Engineer: What is the target?

Analyst: A Bacteroidota methylated-DNA--protein-cysteine methyltransferase, possibly just one domain of it, from a family that repairs alkylated DNA.

Engineer: The binder is a 78-residue minibinder. Here are the sequences.

Target: MDQRLDEPYFNSWVETPLGLLKVTYNHTHIERVYFENNALDIPHNTIHNQIFNDLKKQISFYFSNKLNSFDLPTLPAGTAFQKNVWKALQDIPFGTNCSYMDVAIKLGGKEKTRAVASAIAKNPILILIPCHRVIGSDGKLTGFSGGVHRKKALLEIEGLRIDF

Starting binder: SFIARGKMHARRAAEFNSPFLSEKDKKEYRKELRKIVKKFAKKLRKAKSDGEREDLLLQARVARLLAAHAIIRKSAAQ

In silico complex, binder last:
Amino acid sequence: MDQRLDEPYFNSWVETPLGLLKVTYNHTHIERVYFENNALDIPHNTIHNQIFNDLKKQISFYFSNKLNSFDLPTLPAGTAFQKNVWKALQDIPFGTNCSYMDVAIKLGGKEKTRAVASAIAKNPILILIPCHRVIGSDGKLTGFSGGVHRKKALLEIEGLRIDF
Amino acid sequence: SFIARGKMHARRAAEFNSPFLSEKDKKEYRKELRKIVKKFAKKLRKAKSDGEREDLLLQARVARLLAAHAIIRKSAAQ
């Protein structure tokens, strides 16, 4: 159920070692998290509710290697298929990875691999929905909306050695 | 100035990546940061577009973060 049309959304920003995260949320859930390149005009009058404060704290713990899983209410907007893919991503444990085909097999068969890859690339909630843990069978790190360098960094702070 | 802003970015990276490190480990980390700054300063002087500069700045952020985590793993193994 998508309730974002009936509730106002807030935007706030979190500084991380990999750059600035823009976070879209309301009083019940987080809808979007992505890296934003330009921070020159961040509004200082944003609303910081408990959901945002919890996210900020957990993101800080994640980058400090003090947190392996997020406990935050998320509700990404998307098609039913996209939501099923993003839910499956949340089963990939911290410090592990799998292939796009592995995800497709979980969702009904390897023939869905291209559709799954498209849904993963459109993940609206970076880091919290761990699309960075899905790697091409050839070891390529493409398909992460935050860019290859950030994908490598996320995998390596989780303890994986990424040679490319 | 760009120089003052550059020094502030390096200090902020140390603060973001090192508040949980021991003082001994912070010394090692600052040594690694100086190497990273030298390496990327050379690359940035040779960059030919704003896109290339932005990519190099991101690579420098990644290098600084991963250096901190390498030190954390080394300390945890002891």
């Amino acid at each position: 159920m998508d309730q974002r049309l009936d509730e106002p959304y807030f935007n706030s920003w979190v500084e991380t070692p990999l750059g600035l995260l823009k976070v879209t949320y309301n009083h019940t859930h987080i809808e979007r998290v992505y890296f934003e390149n330009n921070a020159l005009d961040i509004p200082h009058n944003t609303i910081h509710n408990q959901i945002f404060n919890d996210l900020k704290k957990q993101i800080s713990f994640y980058f400090s290697n003090k947190l392996n899983s997020f406990d935050l209410p998320t509700l990404p907007a998307g098609t039913a298929f996209q939501k099923n893919v993003w839910k499956a991503l949340q089963d990939i444990p911290f410090g592990t990875n799998c292939s796009y085909m592995d995800v497709a097999i979980k969702l009904g068969g390897k023939e869905k691999t291209r559709a799954v890859a498209s849904a993963i690339a459109k993940n609206p909630i970076l880091i919290l929905i761990p699309c960075h843990r899905v790697i091409g069978s050839d070891g390529k790190l493409t398909g992460f909306s935050g860019g290859v360098h950030r994908k490598k960094a996320l995998l390596e702070i989780e303890g994986l050695r990424i040679d490319f | 100035s760009f120089i003052a802003r550059g020094k502030m970015h390096a200090r902020r990276a140390a603060e973001f990546n090192s508040p949980f490190l021991s003082e001994k480990d912070k010394k090692e980390y600052r040594k690694e940061l100086r190497k990273i700054v030298k390496k990327f300063a050379k690359k940035l002087r040779k960059a030919k577009s704003d896109g290339e500069r932005e990519d190099l700045l991101l690579q420098a952020r990644v290098a600084r973060l991963l250096a901190a985590h390498a030190i954390i793993r080394k300390s945890a193994a002891q």

Where is the site?

Analyst: It spans the target's E15 to G19, the helix and loop from I59 to K66, and the stretch from H149 to G159. The binder meets it with its first and third helices. All structures and outcomes here are predicted, and none is measured. Each candidate is compared with the parent, the best design so far, and mutations always refer to the binder.

Engineer: What happens with R12K, R61F and L65A?

Analyst: The calculation strongly disfavors them, and no reliable pose emerges. In the parent, R12 forms a salt bridge with target E15, R61 hydrogen-bonds to the target's P17 backbone, and L65 rests on target P17, L18, F63 and I157. Alanine probably leaves that hydrophobic patch underfilled, though any of the mutations could contribute.

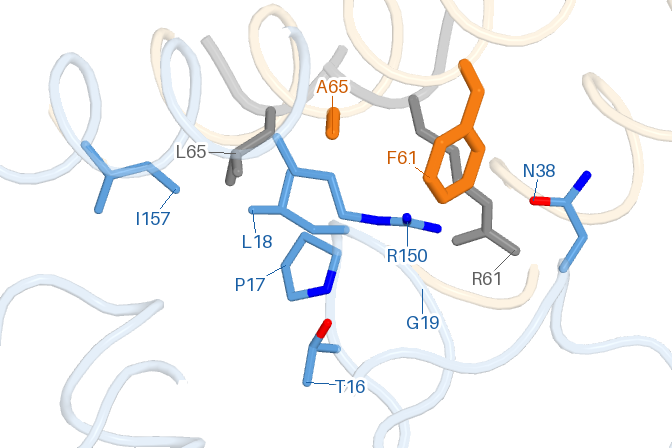
R61F and L65A near target P17, L18 and I157, with old side chains gray, new ones orange and target residues blue. Only one of the repeated predictions is pictured each time, with dashes for its possible hydrogen bonds; the discussion ignores those that don't recur across predictions.

Engineer: And H9Y with S75A?

Analyst: Strongly disfavored too, with no dependable placement. Neither original residue touches the target consistently, so the contacts offer no explanation.

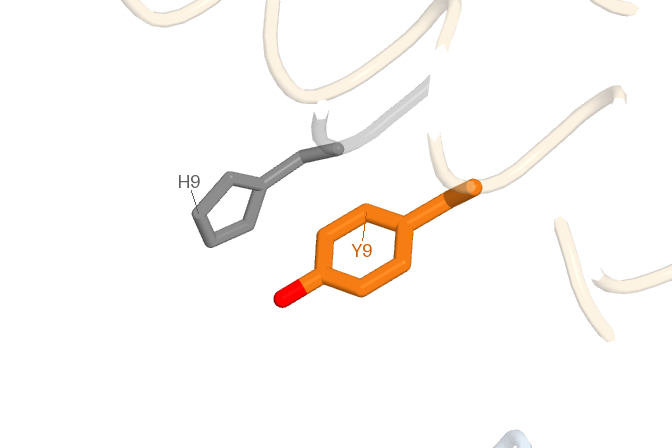
H9Y overlaid on the parent's pose, with no target residue close enough to draw.

Engineer: How about G6L, L58M and H69N?

Analyst: This candidate is clearly favored by the calculation and becomes the parent. Binder N69 hydrogen-bonds to target N65, replacing histidine's bond to the target's F63 backbone, and stays against target I157. M58 covers target H149 and R150 as leucine did. Binder F16 moves from target E15 onto P17, S60 and F63, while binder R61 and R73 lose backbone bonds to target P17 and E156, respectively. L6 makes no steady contact but may stabilize its helix better than glycine. No mutation can take sole credit.

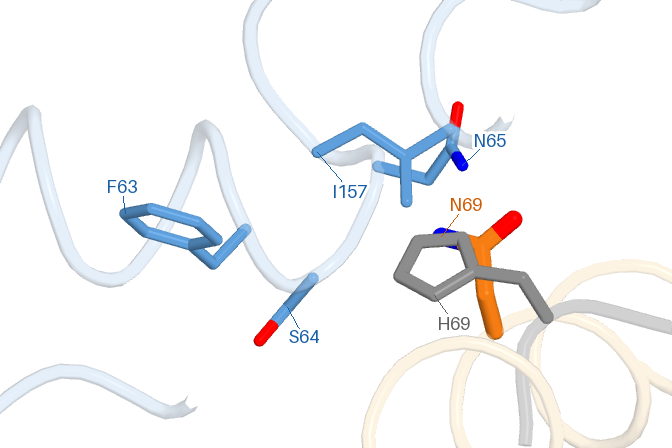
H69N beside target F63, S64, N65 and I157.

Engineer: What do R61V and L66H do?

Analyst: They are heavily disfavored, leaving the pose uncertain. The parent's R61 lies along target L18 and G19, and its L66 against target E156. Valine has less reach and histidine is more polar, so both contacts may suffer.

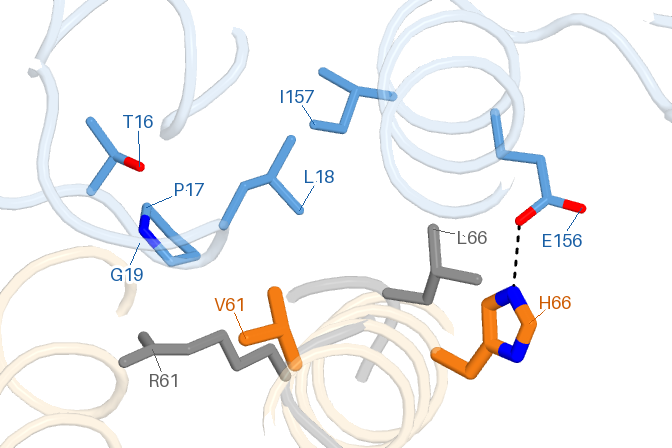
R61V and L66H near target L18, G19 and E156.

Engineer: Suppose H9Y is paired with Y29F?

Analyst: The calculation disfavors that by a wide margin and cannot place the binder reliably. Neither position had a stable target contact. H9Y is a suspect, being shared with an earlier setback, but it is never tested alone.

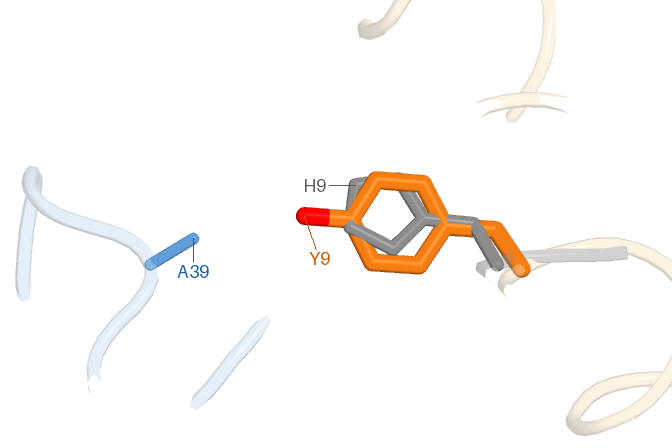
H9Y with target A39.

Engineer: What about F16Q, F20N and R61I?

Analyst: Sharply disfavored, without a trustworthy pose. Binder F16 covered target P17, S60 and F63, and binder F20 covered target S60, F61, S64 and K66. Polar amides likely cannot replace those broad nonpolar faces, and isoleucine also shortens the reach toward target L18 and G19.

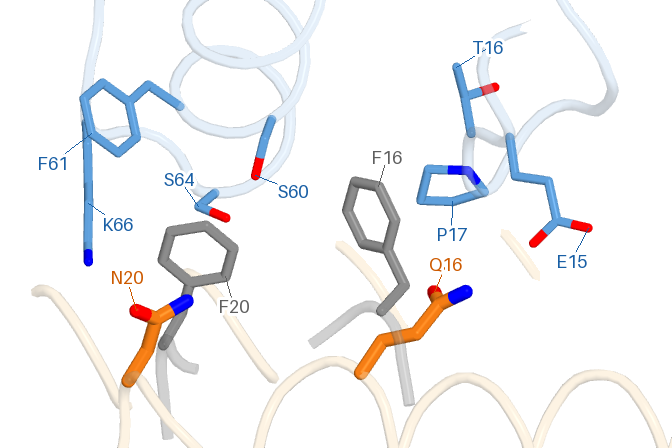
F20N and F16Q near target P17, S60, F61 and S64.

Engineer: How do S18A and R73K fare?

Analyst: The pair is strongly disfavored, and the docking becomes uncertain. Binder S18 had no regular contact, whereas R73 hydrogen-bonded to target N65 and the I157 backbone. Lysine offers fewer donors, but that alone need not explain the drop.

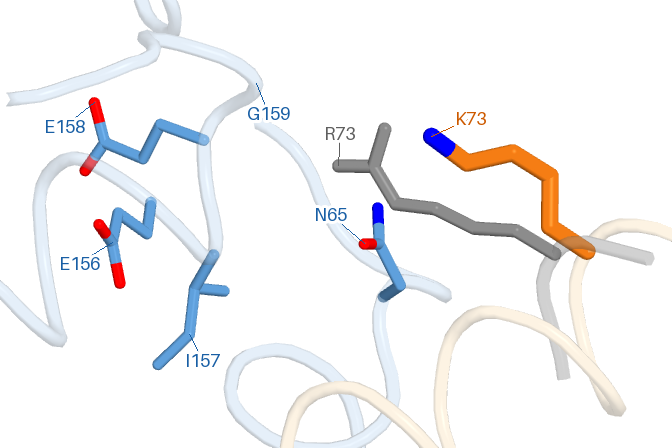
R73K near target N65, E156 and I157.

Engineer: And N17F with L21M?

Analyst: The calculation strongly favors this candidate, making it the new parent. Binder N17 only grazed target S64, while F17 settles against target P17 and S64, and binder R61 regains its bond to the target's P17 backbone. Aromatic rings pack well on proline, so F17 is the plausible driver. M21, in a loop, has no steady contact, but its share cannot be separated.

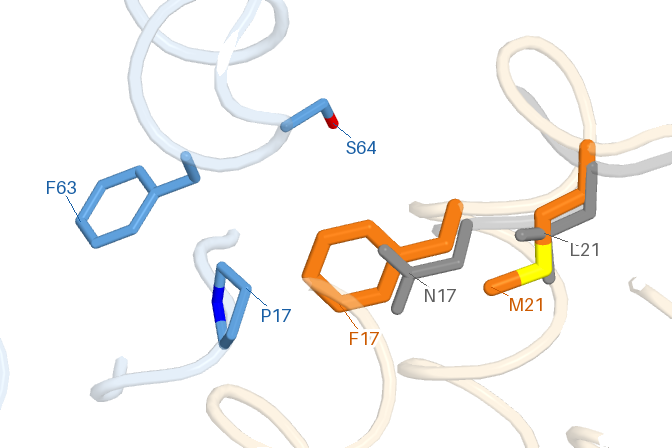
N17F and L21M with target P17, F63 and S64.

Engineer: What comes of V62W, I72E and R73L?

Analyst: They are heavily disfavored, and no convincing pose remains. Binder V62 fitted against target H149 and A153, where tryptophan may be too bulky. I72E puts a charge where isoleucine met target S64, and leucine cannot make R73's bond to the target's I157 backbone.

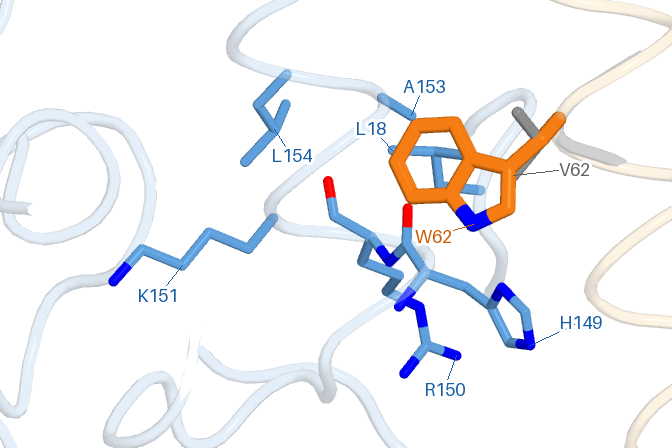
V62W overlaid on the parent's pose, near target H149, R150 and A153.

Engineer: How about F20W, D55S and R73I?

Analyst: Strongly disfavored by the calculation, and the binder shifts. W20 merely brushes target S64, giving up phenylalanine's broad contact, perhaps because the larger ring fits poorly. S55 loses aspartate's hydrogen bond to target H149, and I73 no longer holds target N65 or I157.

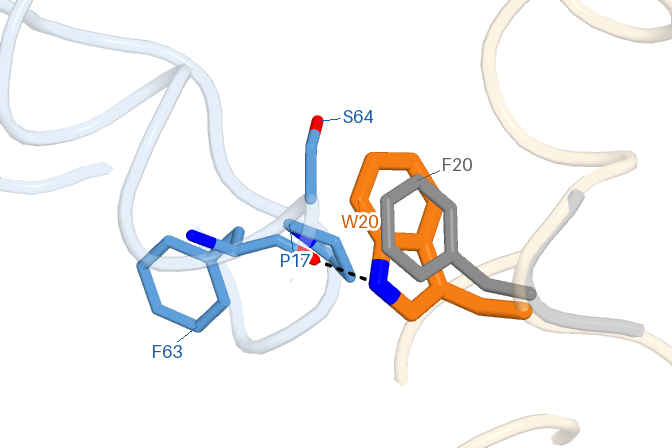
F20W near target P17, F63 and S64, with the old binder overlaid on the new pose.

Engineer: What about R12W and F17Y?

Analyst: The calculation plainly disfavors them. W12 hydrogen-bonds to target E15 and lies against E15, T16 and P17, but forfeits the salt bridge. Y17 keeps phenylalanine's packing and adds a bond to the target's F63 backbone, while binder L65 loses contact with that residue. The new contacts apparently do not repay the losses.

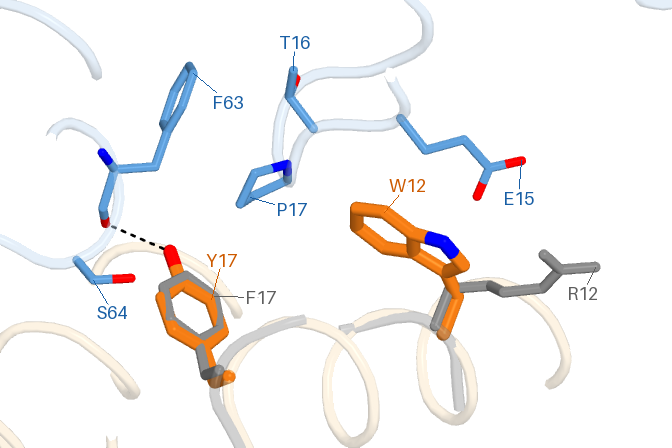
F17Y and R12W with target E15, T16, P17, F63 and S64.

Engineer: And M58L with R73K?

Analyst: The calculation is roughly indifferent, so the parent stays. L58 covers target H149 and R150 just as methionine did. K73 still touches target N65 but drops the I157 backbone bond, and binder R61 gains packing on target P17. Lysine thus looks tolerable here, suggesting that its earlier setback involved S18A or the different parent.

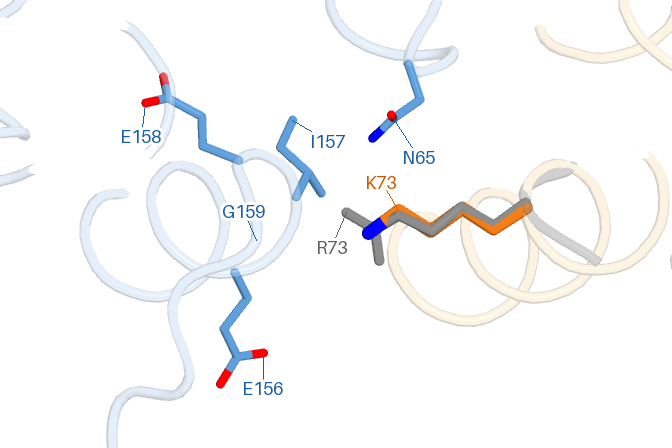
R73K beside target N65 and I157.

Engineer: What do F20A, D55E and L66P give?

Analyst: A heavily disfavored candidate. E55 keeps the hydrogen bond to target H149, but A20 only skims target S64 and K66, and P66 loses target E156. Binder F17, Q59 and N69 also shed contacts. Removing a ring and putting proline inside a helix are both likely costs.

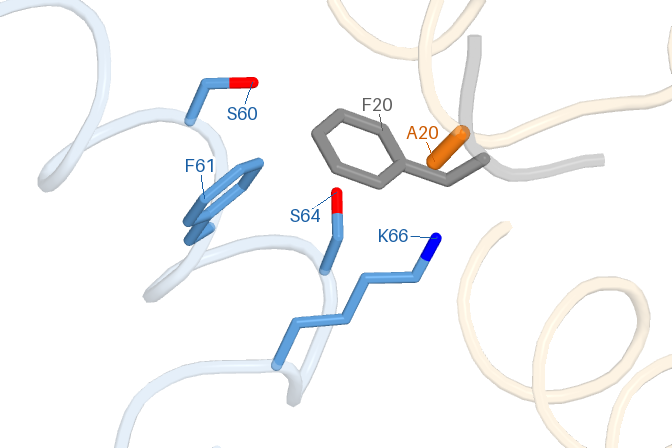
F20A near target S60, F61, S64 and K66.

Engineer: How do R12Q, F16Y and L66F do?

Analyst: They are clearly disfavored. Neutral Q12 loses the salt bridge and hardly reaches target E15, and Y16 keeps target T16, P17 and S60 but loses F63. F66 spreads from target E156 onto A153 and I157, while binder V62 loses target H149 and binder N69 loses target I157. As with R12W, the missing charge pair may matter.

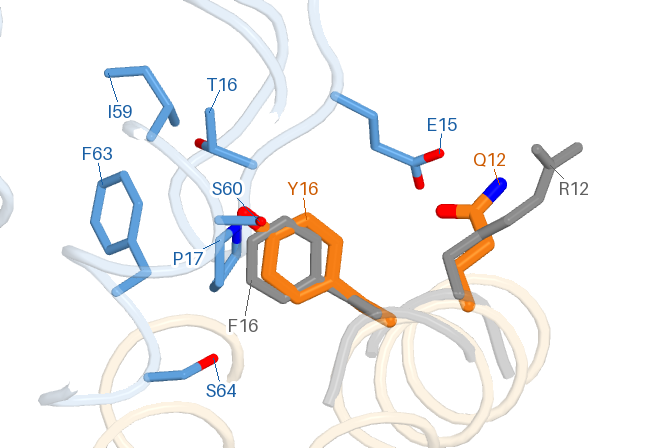
F16Y and R12Q with target E15, P17, S60 and F63.

Engineer: What about F16S, F20L and D55Y?

Analyst: The calculation strongly disfavors them and finds no credible pose. The rings that covered target P17, F61 and F63 are gone, as is the aspartate bonded to target H149. Any of those losses could be responsible.

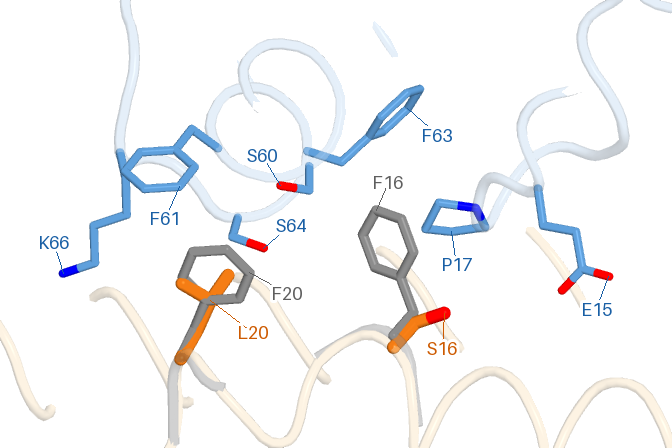
F16S and F20L overlaid on the parent's pose, near target P17, F61 and F63.

Engineer: And F16T, D55Y and R73K?

Analyst: Sharply disfavored, with the placement unresolved. Since K73 is tolerated in another candidate from this parent, suspicion falls on the small threonine facing target P17 and F63, or the bulky tyrosine facing target H149.

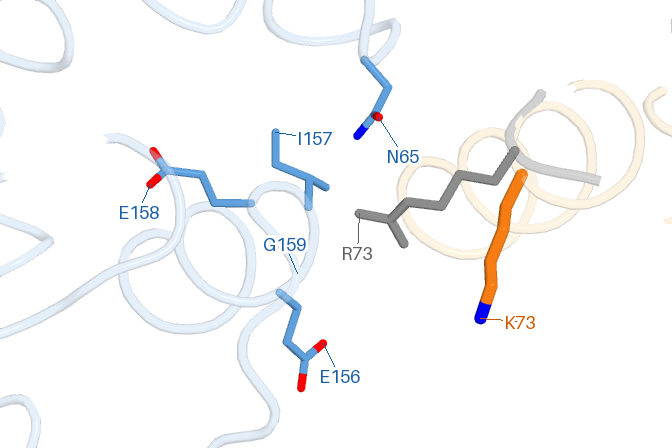
R73K overlaid on the parent's pose, near target N65 and I157.

Engineer: What happens with F16L, R61E and L66F?

Analyst: The calculation disfavors them heavily, and no firm pose appears. Leucine lacks the flat face that binder F16 presents to target P17 and F63. Glutamate cannot donate R61's bond to the target's P17 backbone. F66, facing target E156, allowed a pose earlier, so the other mutations seem likelier causes.

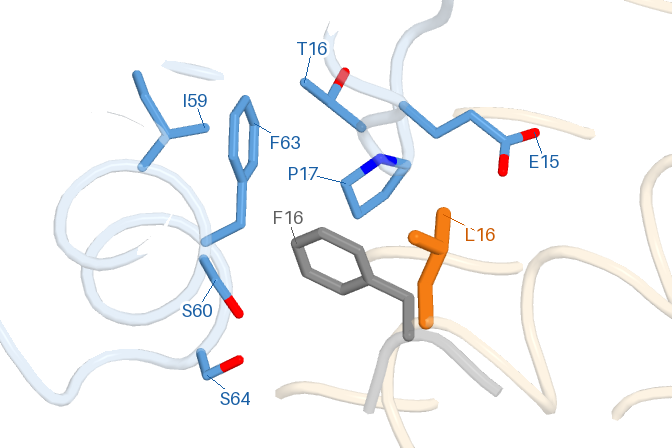
F16L near target T16, P17, S60 and F63.

Engineer: Which design comes out best overall?

Analyst: The parent carrying G6L, N17F, L21M, L58M and H69N. It is strongly favored over the start, and its predicted interface is confident.

Final binder: SFIARLKMHARRAAEFFSPFMSEKDKKEYRKELRKIVKKFAKKLRKAKSDGEREDLLMQARVARLLAANAIIRKSAAQ

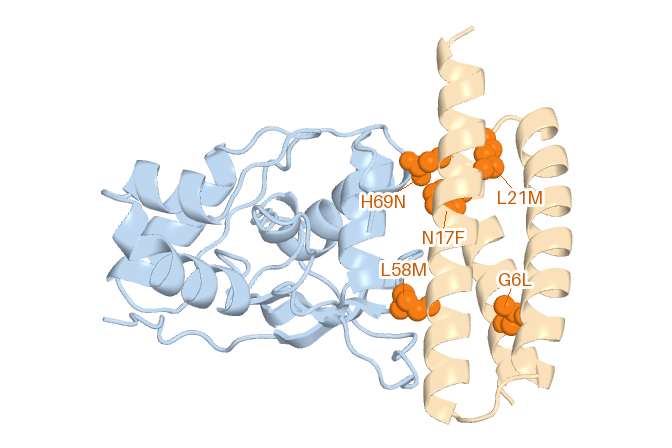
The final complex, with the target pale blue, the binder pale orange and side chains that differ from the start as orange spheres.

Engineer: So what does this target want from a binder?

Analyst: The predictions favor phenylalanines at binder positions 16, 17 and 20, covering target P17 and the surface from S60 to K66. On the binder's third helix, they favor leucine at 65 for the hydrophobic patch, compact valine at 62, and methionine or leucine at 58, with L66 and I72 adding packing.

Around that core, the favored design pairs binder R12 with target E15, binder D55 with target H149, and binder R61 with the target's P17 backbone. Its N69 bonds to target N65 and the F63 backbone, and its position 73 appears to accept arginine or lysine.

The predictions argue against replacing the phenylalanines, removing the charge at binder position 12, crowding position 62, putting proline in the third helix, and introducing H9Y. These lessons are inferences from combined mutations, and real binding remains unknown.